# Side-chain changes in a minibinder against Impact N-terminal domain-containing protein

The target was Impact N-terminal domain-containing protein.

Target sequence: MPFTLAAPLEALEEIKKSRFLTRAFPLHSFEHADNIIKDIRQEDATHHCFAWKYGLNYRFSDDGEPTGTAGKPILNAIEGRDWDRILVIITRWYGGIQLGTGGLARAYGGGAARLLQNAEREEIIDWGTVTFHCPFHLITSVENETATFQAKLIDQQFDAEGCLFSVQVPNSMIKPFASWLKERSAGRIELQNDL

Starting binder sequence: GYSPAEQEFLRRVEDFLSFIRGKEREARKAGDYTLFRRAWRAFVNALVERFGDLPPLTPAEAERLAERLIGLLVADPEGLTAEQALAEFLAAN

Folding the sequences together gives this model.
């Protein structure tokens, strides 16, 4: 289950006279990342290196550091702990001492990892909506079992034979939920729109 | 004896009564009969549609039937039978 950042946070570190300001932001869209980057890049600094991830979309930038020494290490820190919908941007003011490619990777990747290690995080739940018809004798069982699947009842439309349920279920729980319904009903209940 | 249509009516009502008695207990405990009444009205309307050849009921007659059956069940949750519900359905104007 991926996680997003509960609130923005930052940390300043000094490594060999260079100052590294690591800032992390929760994102509500990948365009939101672009807007944050645009604003921060107006600050007078040597480099503004970043990575962001939003679902299947991601981007990273070394912003003038040697190729592969900043953006990719930051992205690896994000992906290594199942972060999603997050931007990490690290601003560097060069202090006159070179760090080398290994030192840069540790500064950028490590900086991101250290900041995110203590960050408050929230599970990202990708909700799906499923419908199914449930005969009367199973309705209470379904109602009582929803918590097992993190499911939320949206609607119940009763008819002469039972109830048409509309249920919000995490996408990751749809298959377990479908299997439980099928077993409980001896095959009578099948989810609709469970692609 | 009951006709085939009446036998089907009775079976559906028996299934519903088993379910709705549980909902009455929940409603009584919670002090909220909203879902209980909604389930009743939906079920009665479905019966009227399904069994329109047992006397056809207007929407107003269907609503009065629902309120009548609700009242009977709330007054004695274990006392309302499918046969009593059929009798009420057949007697509805």
């Amino acid at each position: 289950m991926p996680f997003t950042l509960a609130a923005p946070l930052e940390a300043l570190e000094e490594i060999k006279k260079s100052r590294f300001l690591t800032r992390a932001f929760p994102l509500h869209s990948f365009e939101h990342a672009d807007n944050i980057i645009k604003d921060i890049r107006q600050e007078d600094a040597t480099h503004h290196c970043f990575a962001w991830k939003y679902g299947l979309n991601y981007r990273f930038s070394d912003d003038g550091e040697p190729t592969g020494t900043a953006g990719k290490p930051i992205l690896n820190a994000i992906e290594g702990r199942d972060w999603d919908r997050i931007l990490v941007i690290i601003t560097r003011w060069y202090g006159g001492i070179q760090l080398g490619t290994g030192g840069l990777a540790r500064a950028y990747g490590g900086g991101a990892a250290r900041l995110l290690q203590n960050a408050e995080r929230e599970e990202i739940i990708d909700w799906g909506t499923v419908t199914f018809h449930c005969p009367f004798h199973l309705i209470t069982s379904v109602e009582n079992e929803t918590a097992t699947f993190q499911a939320k009842l949206i609607d119940q439309q009763f008819d002469a034979e039972g109830c048409l349920f509309s249920v919000q279920v995490p996408n990751s729980m749809i298959k377990p939920f479908a299997s439980w319904l099928k077993e409980r009903s001896a095959g009578r209940i099948e989810l609709q729109n469970d692609l | 004896g009951y006709s085939p249509a009446e036998q089907e009516f009775l079976r559906r009502v028996e299934d519903f009564l088993s379910f709705i008695r549980g909902k009455e207990r929940e409603a009584r405990k919670a002090g909220d009969y909203t879902l209980f009444r909604r389930a009743w009205r939906a079920f009665v309307n479905a019966l009227v549609e399904r069994f329109g050849d047992l006397p056809p009921l207007t929407p107003a007659e269907a609503e009065r039937l629902a309120e009548r059956l609700i009242g009977l069940l709330v007054a004695d949750p274990e006392g309302l039978t499918a046969e009593q519900a059929l009798a009420e359905f057949l007697a509805a104007n």

All structures and binding changes described here were predicted by computation, not observed in experiments.

## Round 1: L35V

L35V, in the binder's second helix, had a neutral influence on predicted binding. L35 had only grazed target Q156 and F158, and the shorter valine made no lasting contact. Although binder R50 gained a salt bridge to target E161, the starting design remained the incumbent.

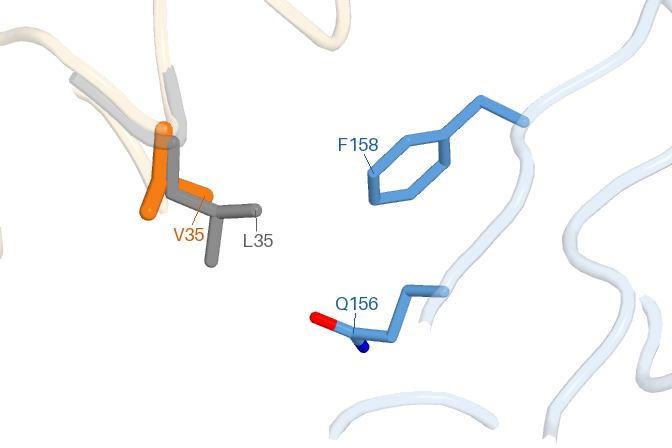
L35V, with the old side chain in gray, the new one in orange, and target Q156 and F158 in blue. Throughout, dashed lines are the polar contacts of just the one model drawn; a bond that most other predictions lack is treated as absent in the text.

## Round 2: R12L

For the R12L variant, binding was expected to be stronger than the incumbent's. In the first helix, R12 had packed against target E161 and formed a salt bridge with it. Leucine lay against both A160 and E161, while binder R50 took over the charge pairing. Since the R50 bridge had brought no gain in round 1, the added nonpolar packing was the likelier benefit. R12L was carried forward.

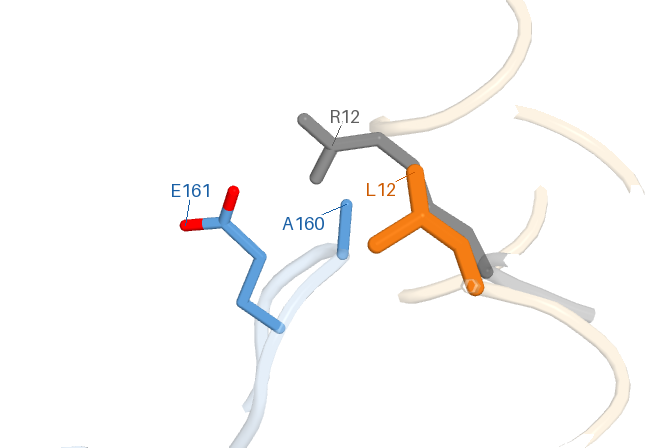
R12L beside target A160 and E161.

## Round 3: A39L

A39L had a large loss as its predicted consequence for complex formation. This second-helix position rested on target F158 before and after, but binder A42 lost its contact with that ring. Leucine's shape may have fitted poorly there, and the change was dropped.

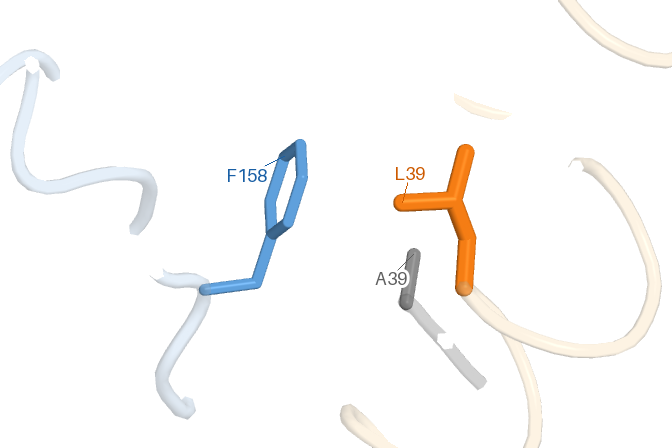
A39L beside target F158.

## Round 4: F16V

The prediction was that F16V greatly weakened binding. F16, in the first helix, had packed against target F136; valine touched F136 and F158 in a shifted pose. Binder L12 moved from target A160 to F136, binder D15 reached target H137 and T140, and binder F19 lost F136. The aromatic ring probably held the helix in register, and it was retained.

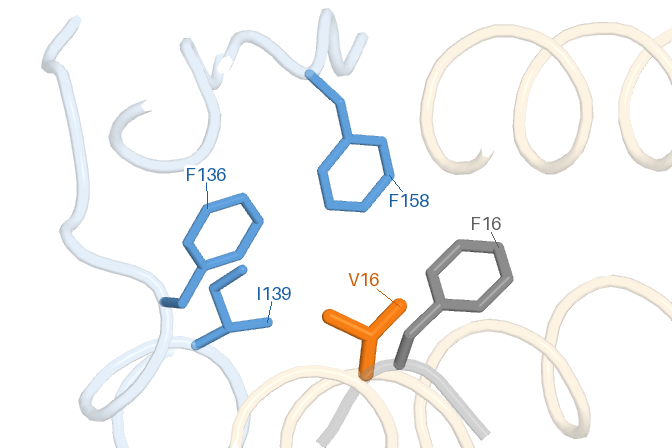
F16V with target F136, I139 and F158, the old binder laid onto the new pose.

## Round 5: F19G/A39V

F19G/A39V, within the binding region, strongly disfavored modelled binding. Binder F19 had reached from the first helix to target F136, I139 and F158, and A39 had met F158. The variant could not be placed reliably and was discarded. Stripping the ring from this hydrophobic patch was a plausible cause, though neither change was tested alone.

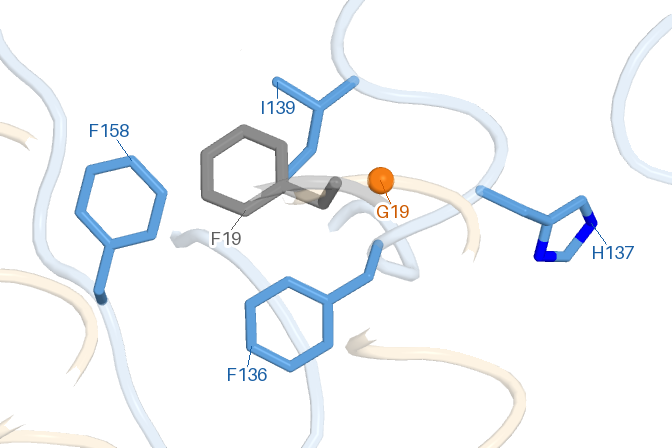
F19G with target F136, H137, I139 and F158.

## Round 6: D15L

For D15L, expected binding was far weaker than the incumbent's. D15, in the first helix, had leaned on target F136, whereas leucine only brushed it despite being more hydrophobic. That small difference did not explain so large a loss. Aspartate stayed.

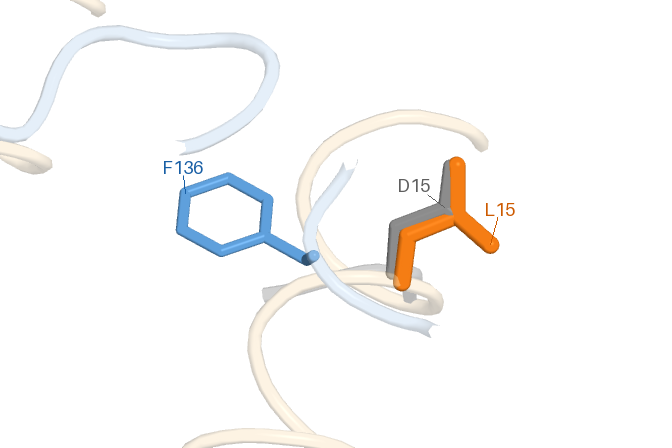
D15L beside target F136.

## Round 7: F19Q

The computed consequence of F19Q for complex formation was a large loss. Where phenylalanine had spanned target F136, I139 and F158, glutamine yielded no dependable bound arrangement. A polar amide presumably made a poor partner for these hydrophobic side chains, and F19 was kept.

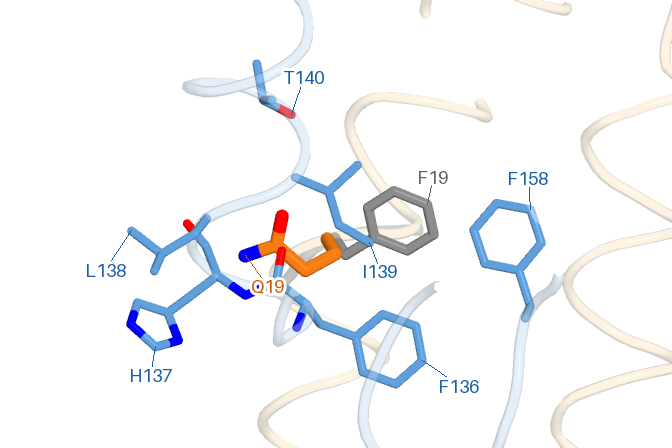
F19Q laid onto the earlier design's pose, near target F136, I139 and F158.

## Round 8: D15W/F43M

D15W/F43M was predicted to weaken binding severely. Binder D15 had touched target F136, while F43, in the second helix, had contacted F136 and A160. No credible complex emerged, and the incumbent stood. Tryptophan's bulk, the exchange of a rigid ring for flexible methionine, or both could have been responsible.

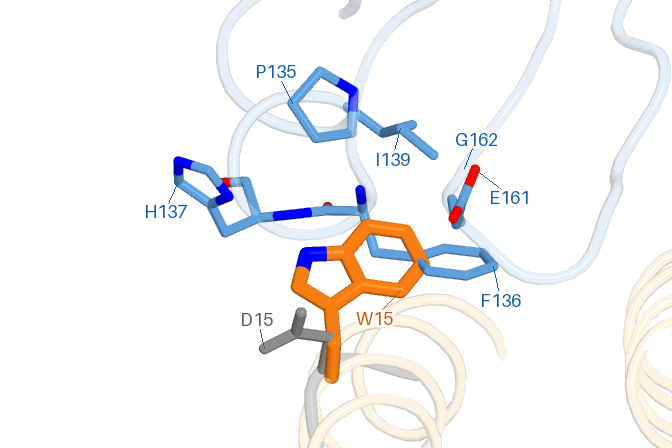
D15W laid onto the earlier design's pose, near target F136, H137 and E161.

## Round 9: D15W/F19V

Within the binder's first helix, D15W/F19V heavily disfavored predicted binding and was set aside. Both original residues had contacted target F136, with F19 also covering I139 and F158, but the variant's placement was uncertain. Valine was probably too short to span the patch, although tryptophan may have contributed.

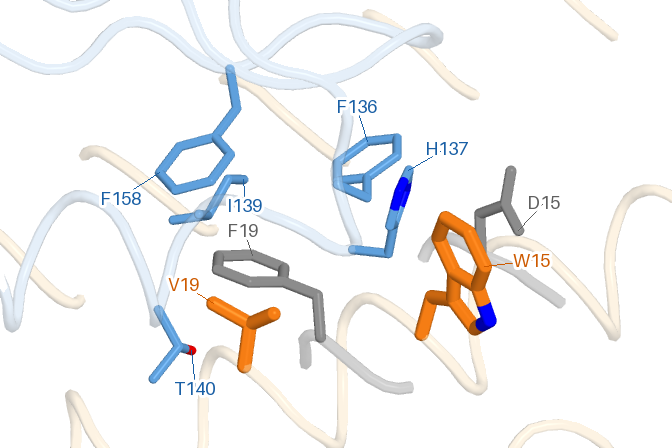
D15W/F19V with target F136, H137, I139, T140 and F158.

## Round 10: R50E

The R50E variant was expected to bind more weakly than the incumbent. Reversing this second-helix charge replaced the salt bridge to target E161 with two neighboring carboxylates, which likely repelled each other. Arginine was retained.

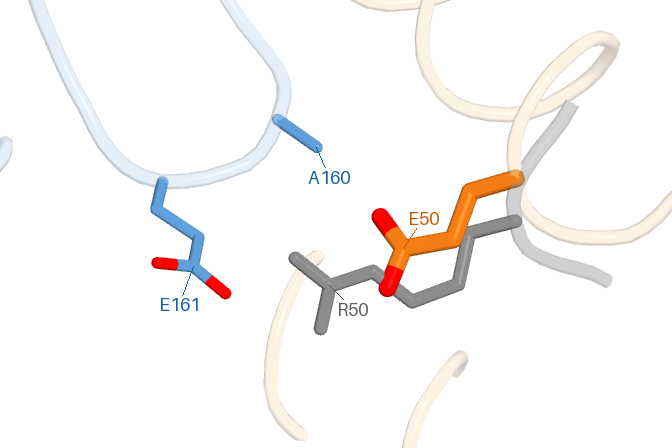
R50E beside target A160 and E161.

## Round 11: K23L

K23L made no appreciable difference to computed complex formation. K23, in the first helix, had formed a salt bridge with target E143, while leucine found no consistent partner. The bridge apparently added little, as is common when water competes for charged groups. The incumbent was unchanged.

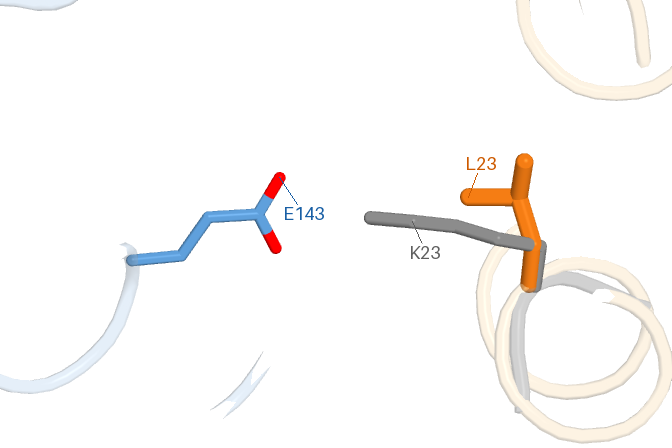
K23L beside target E143.

## Round 12: A39I/G52P

The prediction for A39I/G52P was strengthened binding, and the pair was carried forward. Isoleucine kept alanine's contact with target F158, while binder loop position 52 had no stable target contact as either residue. Binder A42 lost its packing on F158, as it had with A39L, so that loss could not explain the opposite outcomes. Isoleucine, which branches closer to the backbone, may have fitted better than leucine, or proline may have stiffened the loop; the effects were not separated.

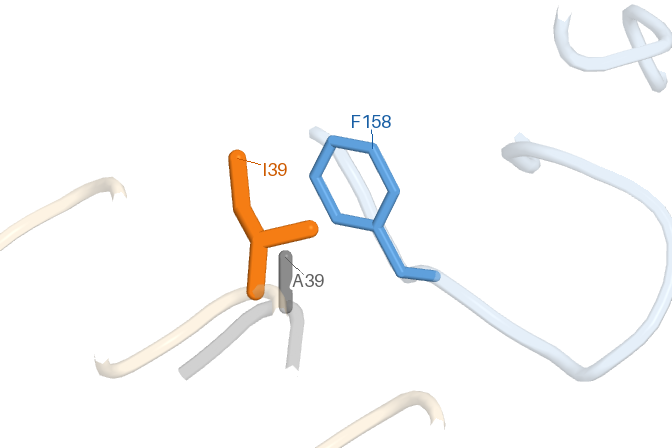
A39I beside target F158.

## Round 13: F43L

F43L, on the binder's contact face, strongly disfavored computed binding and was rejected. Phenylalanine had bridged target F136 and A160, but leucine held only A160. Hydrophobic character seemed insufficient without the ring's reach.

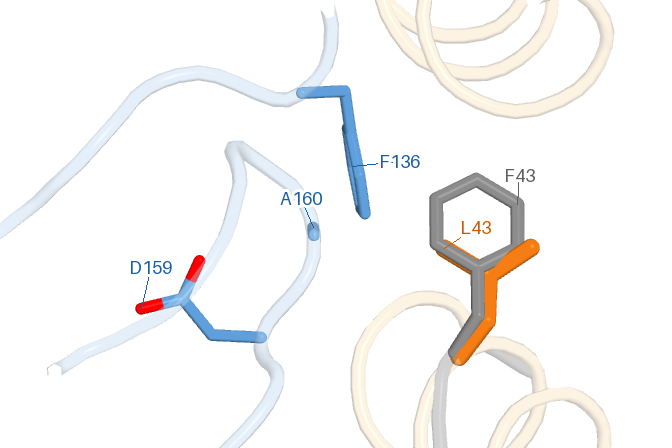
F43L with target F136, D159 and A160.

## Round 14: F19Q

For F19Q, now made alongside I39 and P52, binding was expected to be far weaker than the incumbent's. Packing against target F136, I139 and F158 again gave way to an unresolved pose. The larger residue at binder position 39 apparently could not compensate, so F19 stayed.

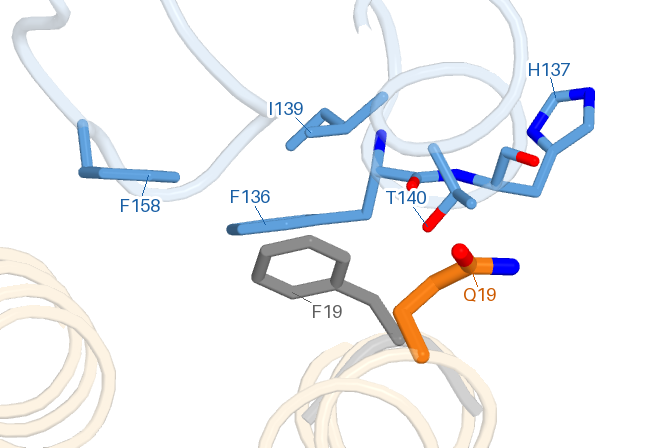
F19Q with target F136, H137, I139, T140 and F158.

## Round 15: R11I/F43S

The modelled consequence of R11I/F43S was a loss in binding, and neither change was kept. Isoleucine gave up the first-helix R11's glancing contact with target E161. Serine merely skimmed target F136, F158 and D159, where F43 had packed against F136 and A160, and binder L12 also lost A160. The missing ring probably mattered, but the contacts did not explain why the penalty was milder than for F43L.

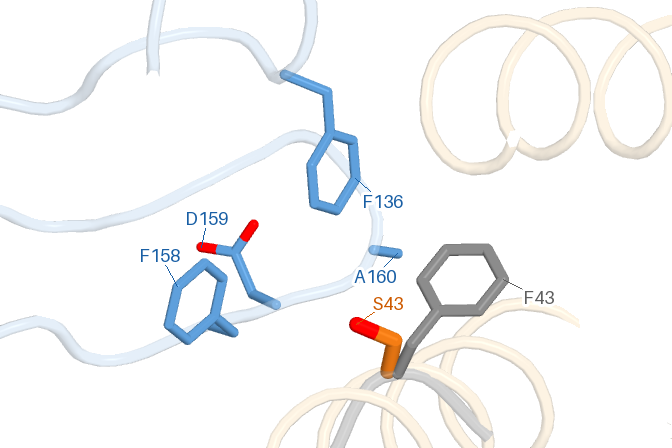
F43S with target F136, F158, D159 and A160.

## Round 16: A42Q

A42Q was predicted to strengthen binding. In the second helix, A42 had scarcely reached target F158. Glutamine packed against that residue and formed hydrogen bonds to its backbone and to target Q157. Its length and amide seemed well matched to the polar groups of this strand, and the variant became the incumbent.

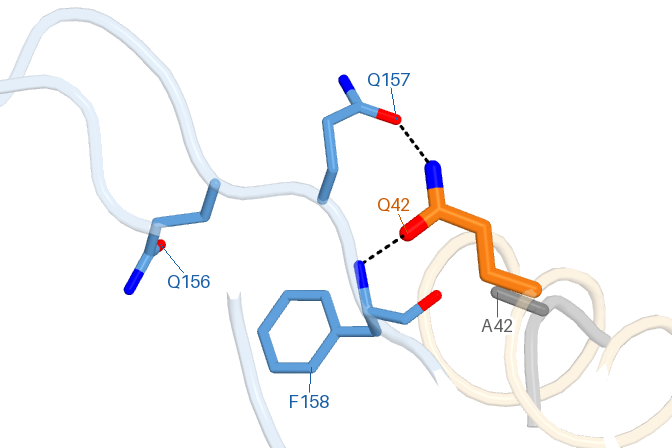
A42Q with target Q156, Q157 and F158.

## Round 17: F19I/Q42S

Within the binding region, F19I/Q42S greatly disfavored predicted binding. Isoleucine still touched target F136, I139 and F158. Serine kept the backbone hydrogen bond to F158 but no longer packed against it, and it touched Q157 without hydrogen bonding. Binder F16 swapped target F136 for F158, and binder F43 lost both F136 and A160. New contacts from binder D15 to target F136 and binder K23 to target Q156 did not compensate. Together, the smaller residues appeared to unsettle the aromatic cluster.

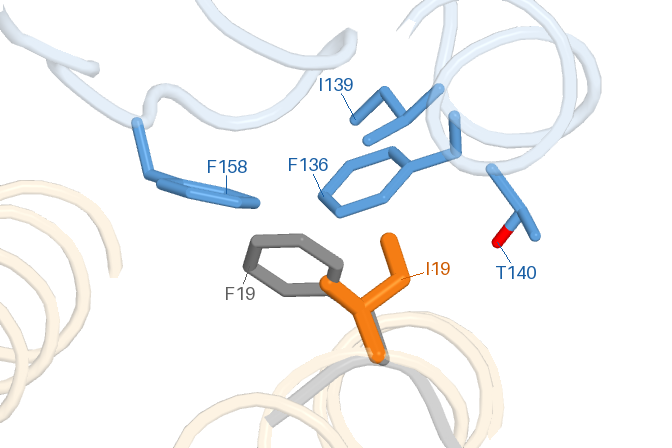
F19I with target F136, I139, T140 and F158, the old binder laid onto the new pose.

## The best design and what the target favored

The best design carried R12L/A39I/A42Q/G52P and was predicted to bind far better than the start, with a confidently modelled interface.

Final binder sequence: GYSPAEQEFLRLVEDFLSFIRGKEREARKAGDYTLFRRIWRQFVNALVERFPDLPPLTPAEAERLAERLIGLLVADPEGLTAEQALAEFLAAN

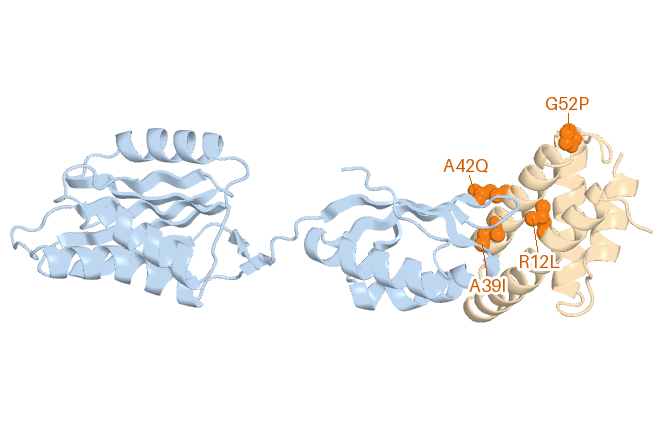
The whole final complex, with the target in pale blue, the binder in pale orange, and side chains that differ from the start as orange spheres.

The predictions favored phenylalanines at binder positions 16, 19 and 43, together covering target F136, I139, F158 and A160. Around this core, they favored leucine at 12 against the target's A160–E161 loop, a positive charge at 50 opposite E161, and glutamine at 42 to hydrogen-bond with the Q157–F158 strand. Isoleucine at 39 was favored in combination with proline at 52. Binder A46 lay against target D159 and A160 but was never varied, while positions 23 and 35 tolerated the changes tried.

The predictions argued against leucine at 15 or 39 and a negative charge at 50. Most consistently, they disfavored every variant that replaced one of the three core phenylalanines, even with another hydrophobic side chain.